Substitutions in a minibinder against a rosid dirigent protein

The target is a dirigent protein from rosids: MRSLTFTIFILSATLAAAASNSDEGPAFSRKLSPRSLGLKKEKLSHLHFFFHDIVKGHQPTAMGITKAAIANSSTGFGMMMIADEPLTLKPHRSSKLVGRAQGIYASASQSELDLLMVLNFAFMEGNYNGSSLSVLGRNPIFSGEREMPIVGGTGVFKFGRGYVKAKTYAYDNKTSNAVVEYDVYVLHR

The starting design is a 65-residue minibinder: SLEELIIFWMRRILDLILKEKFRKTGGSKPATATKYPRVKGKLYKVEAVQKNPNAEIEIKVTQVS

All structures here are modeled rather than measured, so every effect on binding should be read as a prediction.

E4T/W9H/R11Y/K35W is likely a major setback relative to the starting design, our initial template. The model cannot place this variant reliably, so only the old contacts are informative. Trp9, on the binder's first helix, lies against the target's Leu115, Ile141 and Phe142, while strand residue Lys35 hydrogen-bonds to the target backbone at Ile70, Ala71 and Ser73. A smaller, polar histidine and a bulky tryptophan seem poor replacements, though the blame cannot be apportioned.

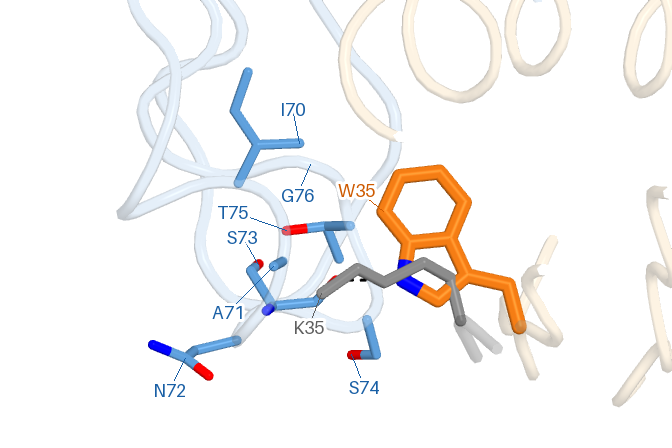
K35W near target residues Ile70 to Gly76, with the old side chain gray, the new one orange and the target blue. These views use one predicted model apiece and draw its polar contacts as dashes; only those that persist from model to model count as bonds in the text.

In the models, I6T/R12Y/E20V appears to compromise binding severely, and again no dependable pose emerges. In the template, the binder's Arg12 forms a salt bridge with the target's Asp53, touches Val55, and hydrogen-bonds to Tyr105 and the Ser176 backbone. Tyrosine cannot supply that charge. The other substitutions alter the binder's Ile6, which meets target Phe142, and Glu20, which meets target Lys67.

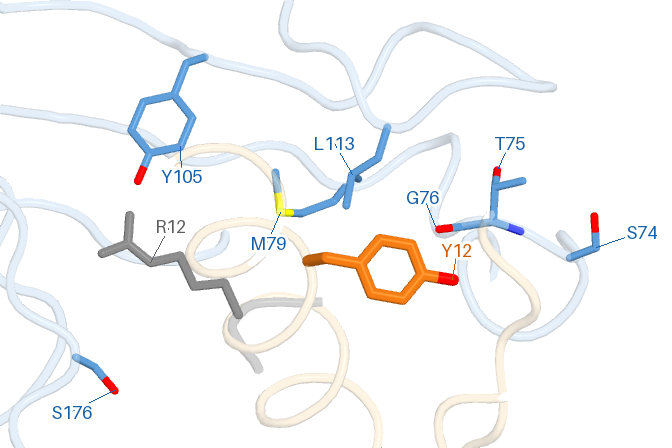
R12Y, with the variant laid onto the earlier design's pose, near target Met79, Tyr105 and Ser176.

The M10F/R12K/L16E/K35A variant is predicted to be a weaker binder than the template. Lys12 keeps the salt bridge to the target's Asp53 but loses arginine's hydrogen bonds, suggesting that charge is only part of the job. Leu16 was seated against the target's Gly64, Ile70 and Met79, a nonpolar surface ill suited to a carboxylate, and Glu16 merely grazes Thr66. Ala35 also gives up the lysine's hydrogen bonds, while Phe10 adds contact with target Thr75.

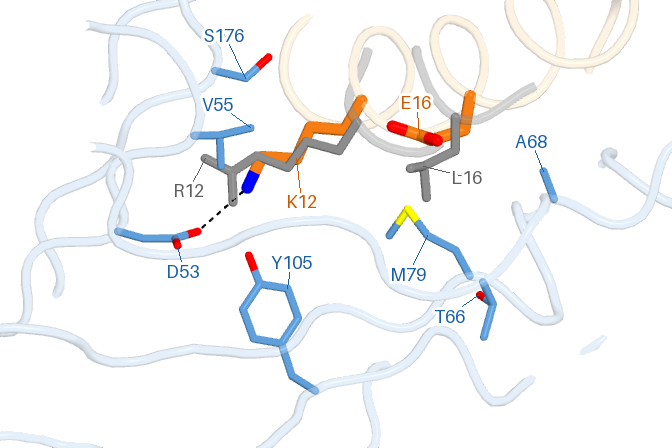
R12K and L16E with target Asp53, Val55, Thr66, Met79 and Tyr105.

The binder bearing E4H/F8M/E20I/K40W is expected to stick far less well than the template. Its Phe8 originally lies along the target's Tyr171 to Asn173 and Ser176 to Ala178, with Glu4 beside it at Tyr171 and Asn173, and loop residue Lys40 touches target Phe142. Without a credible pose, we cannot tell which loss matters.

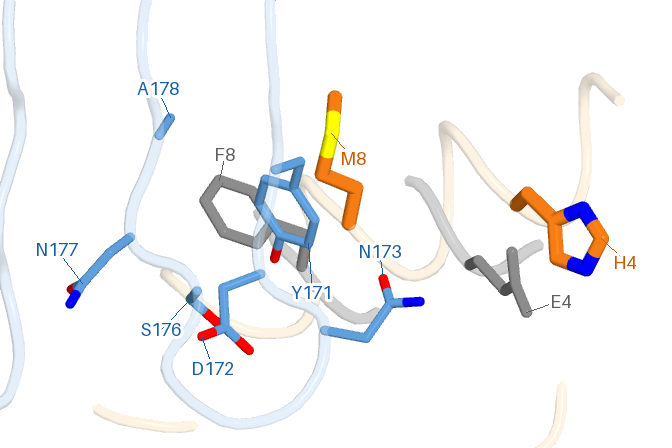
F8M and E4H beside target Tyr171, Asn173 and Ser176 to Ala178.

For E4Y/L5Q/I13L/V39Y, the prediction is a large setback, with no settled binding mode. The binder's Leu5 sat between the target's Phe142 and Tyr171, where a polar glutamine is plausibly unwelcome. I13L also reshapes the side chain facing target Gly76 and Met79, and V39Y adds bulk next to Phe142.

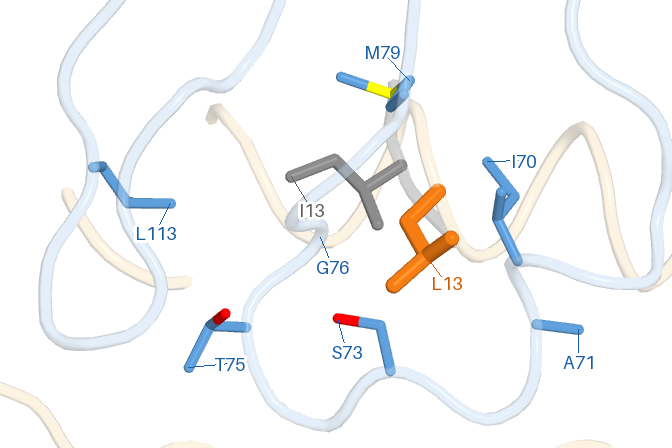
I13L near target Ile70, Gly76, Met79 and Leu113.

With L5F/I17V, the binder is predicted to hold the target more tightly. Phe5 retains leucine's contacts with the target's Phe142 and Tyr171 and extends to Thr168, as one might expect of a larger ring between aromatic neighbors. Val17 stays on the target's helical Ile70 and picks up Ala71, and the binder's Trp9 now reaches target Tyr105. Either substitution could be responsible, and both pass into the new template.

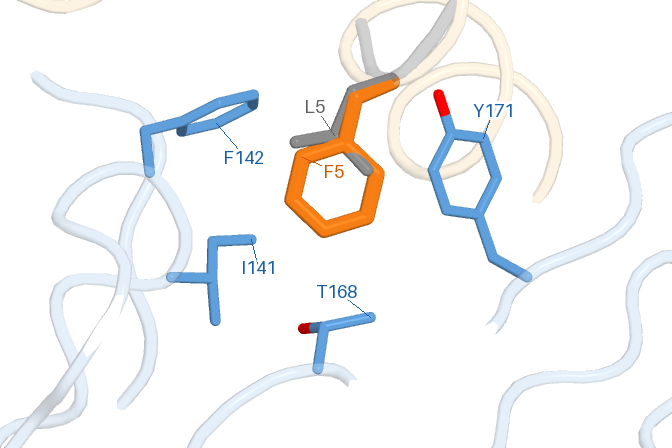
L5F among target Ile141, Phe142, Thr168 and Tyr171.

L2M/R11I/E20W is likely a serious setback. Met2 meets the target's Phe142 as leucine did, Ile11 rests on Lys174 and Ser176 where arginine made only glancing contact, and Trp20 adds Ala71 to Lys67. Backbone hydrogen bonds from the binder's Ser1 to target Tyr171 and from Arg38 to target Ser111 disappear, but the contacts hardly explain so large a drop.

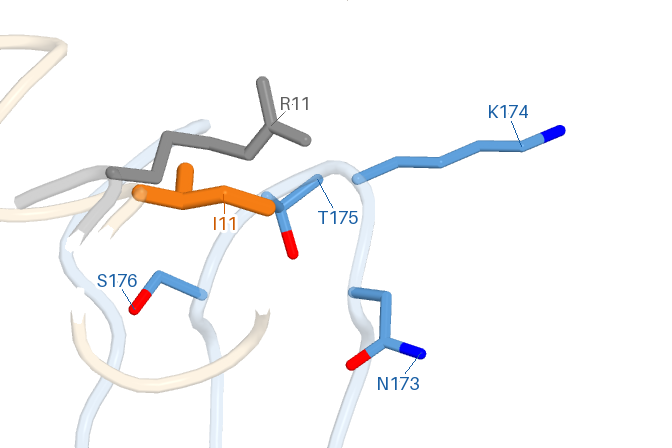
R11I alongside target Asn173 to Ser176.

As modeled, I6F/F8W/R11L/P37T appears to weaken binding greatly. Phe6 remains on the target's Phe142, Trp8 hydrogen-bonds to the backbone of Ser176 and Asn177, and Leu11 spreads over Asn173 to Ser176. However, Thr37 abandons proline's contact with target Leu113, and the binder's Ser1 and Glu4 lose their backbone hydrogen bonds to Tyr171 and Asn173. The added bulk may shift the start of the helix.

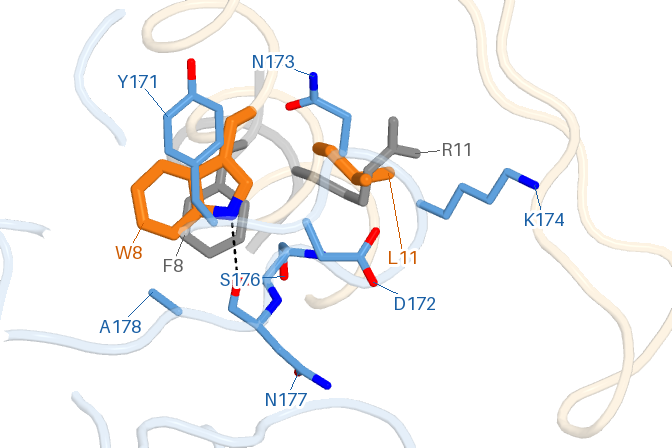
F8W and R11L against target Tyr171 to Lys174 and Ser176 to Ala178.

Set against the template, F5W/I6T/R12N/V17N is a much weaker binder by prediction, and its placement is uncertain. Asparagine has neither the length nor the charge that lets the binder's Arg12 pair with target Asp53. Polar side chains also replace those facing the target's Phe142 and Ile70, so tryptophan at position 5 cannot be judged separately.

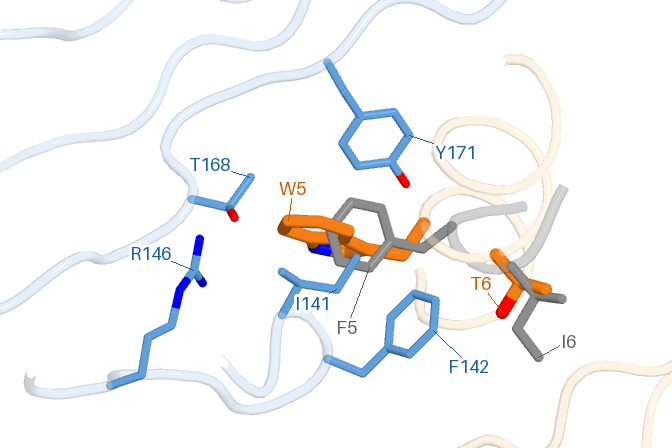
F5W and I6T near target Ile141, Phe142, Arg146, Thr168 and Tyr171.

The binder carrying I7R/F8M is expected to stick less well than the template. Ile7 only brushed the target's Asn173, and Arg7 finds no lasting partner. Met8 keeps Tyr171 and Ser176 but covers less of that target segment than phenylalanine, and the backbone hydrogen bonds from the binder's Ser1 and Glu4 are lost. A looser seat for the helix is a reasonable interpretation.

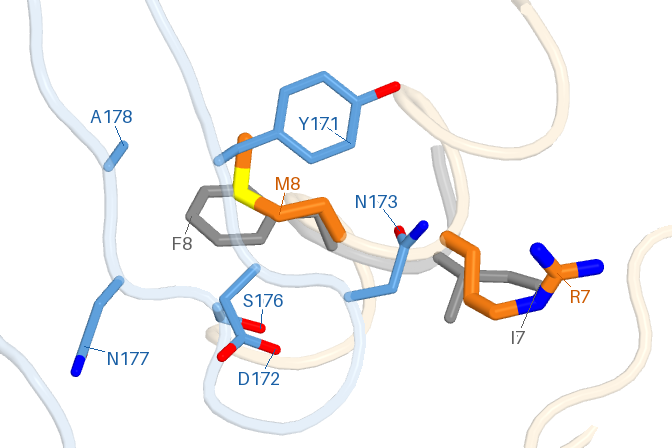
F8M and I7R by target Tyr171, Asn173 and Ser176.

L2K/F5L comes out as a predicted setback. Lys2 scarcely reaches the target's Phe142, against which leucine was packed, and Leu5 keeps Phe142 and Tyr171 but loses Thr168. Both changes take nonpolar contact away from this aromatic patch, which probably outweighs a new hydrogen bond from the binder's Lys40 to the Phe142 backbone.

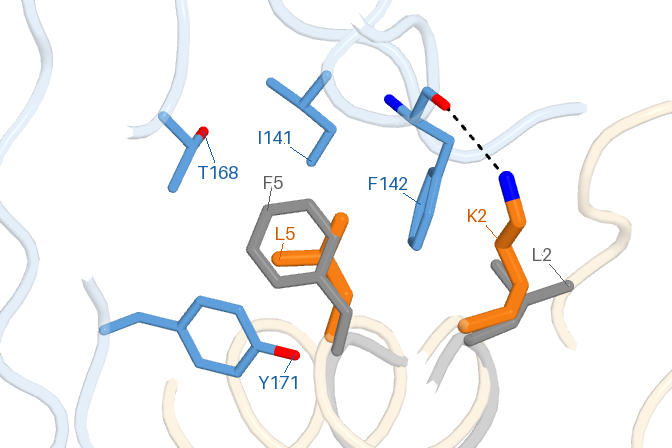
F5L and L2K with target Ile141, Phe142, Thr168 and Tyr171.

With E4D/F8M/R11F/K35M, computed binding is tighter than the template's. Where arginine hardly engaged, Phe11 lies on the target's Val55, Lys56 and Ser176, presumably using the valine and the lysine's aliphatic stem as a nonpolar ledge. Asp4 hydrogen-bonds to target Asn173, and Met8 now covers most of phenylalanine's old footprint, so its fit seems to depend on its neighbors. Met35 keeps target Ser74 while shedding the lysine's hydrogen bonds, and the binder's Arg38 loses its backbone pairing with the target, so neither interaction looks indispensable. The whole set joins the template.

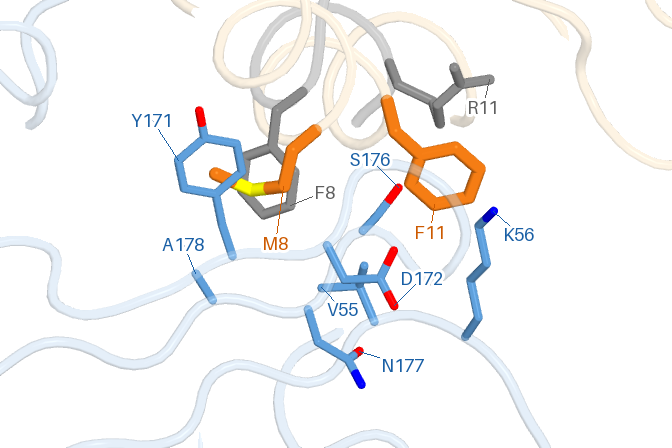
F8M and R11F with target Val55, Lys56, Tyr171, Ser176 and Ala178.

L14F/Y36K/V61A is likely an improvement. Binder positions 14 and 61 have no persistent target contact before or after, and Lys36 skims the target's Ser74 just as tyrosine did. Elsewhere, Met35 gains target Gly76, while Ile7 and Met8 lose Asn173 and Asn177, respectively. These contacts do not explain the gain. All three substitutions are carried forward.

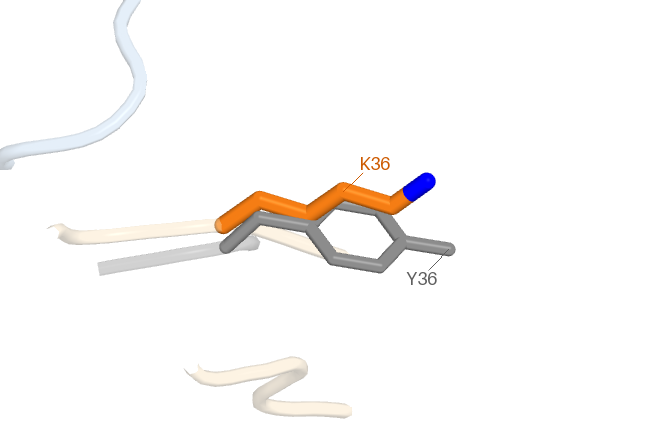
Y36K, with no target residue close enough to be drawn.

In the calculations, L16F/K36R appears to compromise binding. Phe16 keeps the target's Gly64 and Ile70 but trades Met79 for Thr66 and Lys67, as though the ring cannot settle where leucine does. Arg36 gains a backbone hydrogen bond to target Ser74, but the binder's Arg12 loses its bond to Tyr105.

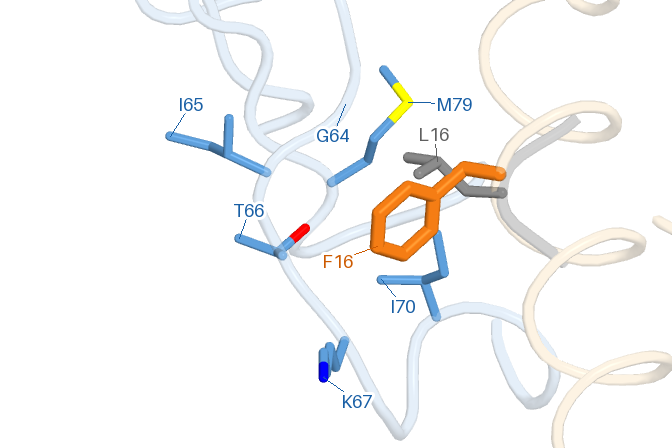
L16F among target Gly64 to Lys67, Ile70 and Met79.

The F5H/R12Y variant is predicted to be a far weaker binder than the template, and yields no trustworthy pose. Phe5 by now contacts the target's Ile141, Phe142, Thr168 and Tyr171, a largely nonpolar group that should suit histidine less well. Tyrosine again removes the charge with which the binder's Arg12 engages target Asp53. Either loss could be costly.

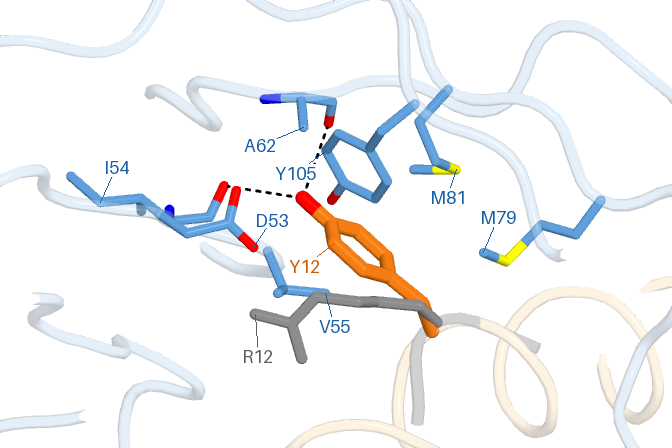
R12Y near target Asp53, Val55, Met79, Met81 and Tyr105.

The binder bearing S1M/W9V/E20Y/R38Y is expected to adhere less well than the template. Trp9 spanned the target's Tyr105, Leu115 and Ile141, whereas the much smaller Val9 reaches only Phe142. Met1 preserves the backbone bond to target Tyr171, Tyr20 stays on Ala68, and Tyr38 forms backbone bonds with Ser111 and Leu113. The space vacated by the indole is therefore the likeliest cause.

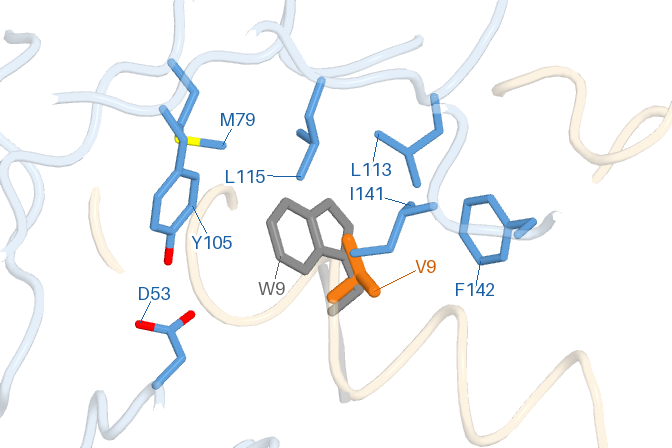
W9V with target Tyr105, Leu113, Leu115, Ile141 and Phe142.

F5L/F11R/I13P amounts to a predicted setback. Leu5 loses the target's Ile141 and Thr168, and Arg11 exchanges the packing on Val55 and Lys56 for hydrogen bonds to Asn173 and Ser176. Pro13 still touches target Gly76 and Met79, but proline in mid-helix lacks an amide hydrogen and may distort the binder.

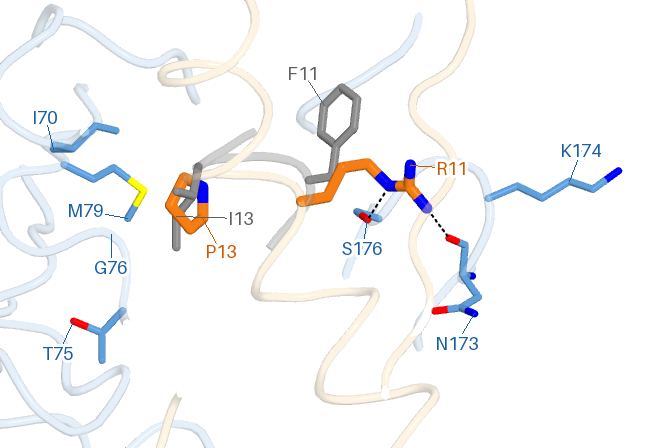
F11R and I13P near target Gly76, Met79, Asn173 and Ser176.

The best design overall thus carries E4D/L5F/F8M/R11F/L14F/I17V/K35M/Y36K/V61A. It has a confidently modeled interface and is predicted to bind far better than the starting design.

Its sequence is: SLEDFIIMWMFRIFDLVLKEKFRKTGGSKPATATMKPRVKGKLYKVEAVQKNPNAEIEIKATQVS

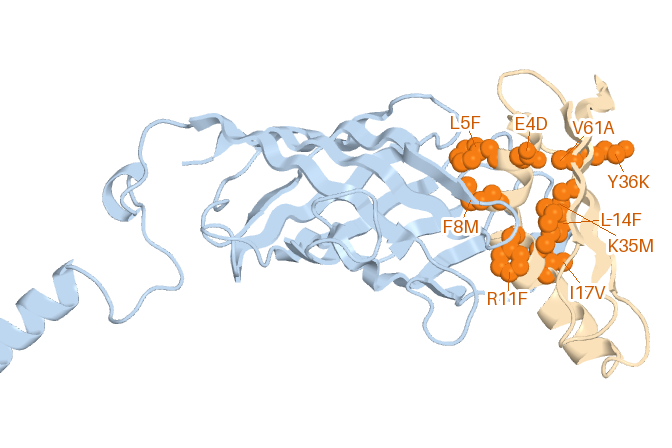
The final complex, with the target pale blue, the binder pale orange and side chains that differ from the start as orange spheres.

For this target, the predictions favor a helix with a mostly nonpolar face and one well-placed arginine, although no substitution was tested alone. Binder Arg12 pairs with the target's Asp53 and hydrogen-bonds to Tyr105 and Ser176, and every design replacing it fares worse, even with lysine. Phenylalanine is favored at position 5, between the target's Phe142 and Tyr171, and tryptophan at 9, against Tyr105, Leu115 and Ile141. Phenylalanine at 11 reaches the target's Val55 and Lys56, which isoleucine and leucine there do not.

Around these, the models favor aliphatic side chains: Leu2 and Ile6 on target Phe142, Ile13 and Leu16 on Met79, Val17 on Ile70, and Met10 and Pro37 on Leu113. Position 8 can take phenylalanine or, with suitable neighbors, methionine along target Tyr171 and Ser176, beside an acidic residue at 4 facing Asn173. They argue against polar or charged residues at binder positions 2, 5, 6 and 16, a small side chain at 9, a bulky ring at 16 and proline within the helix. Extra contacts at the edge of the site do not seem to make up for losses at its center.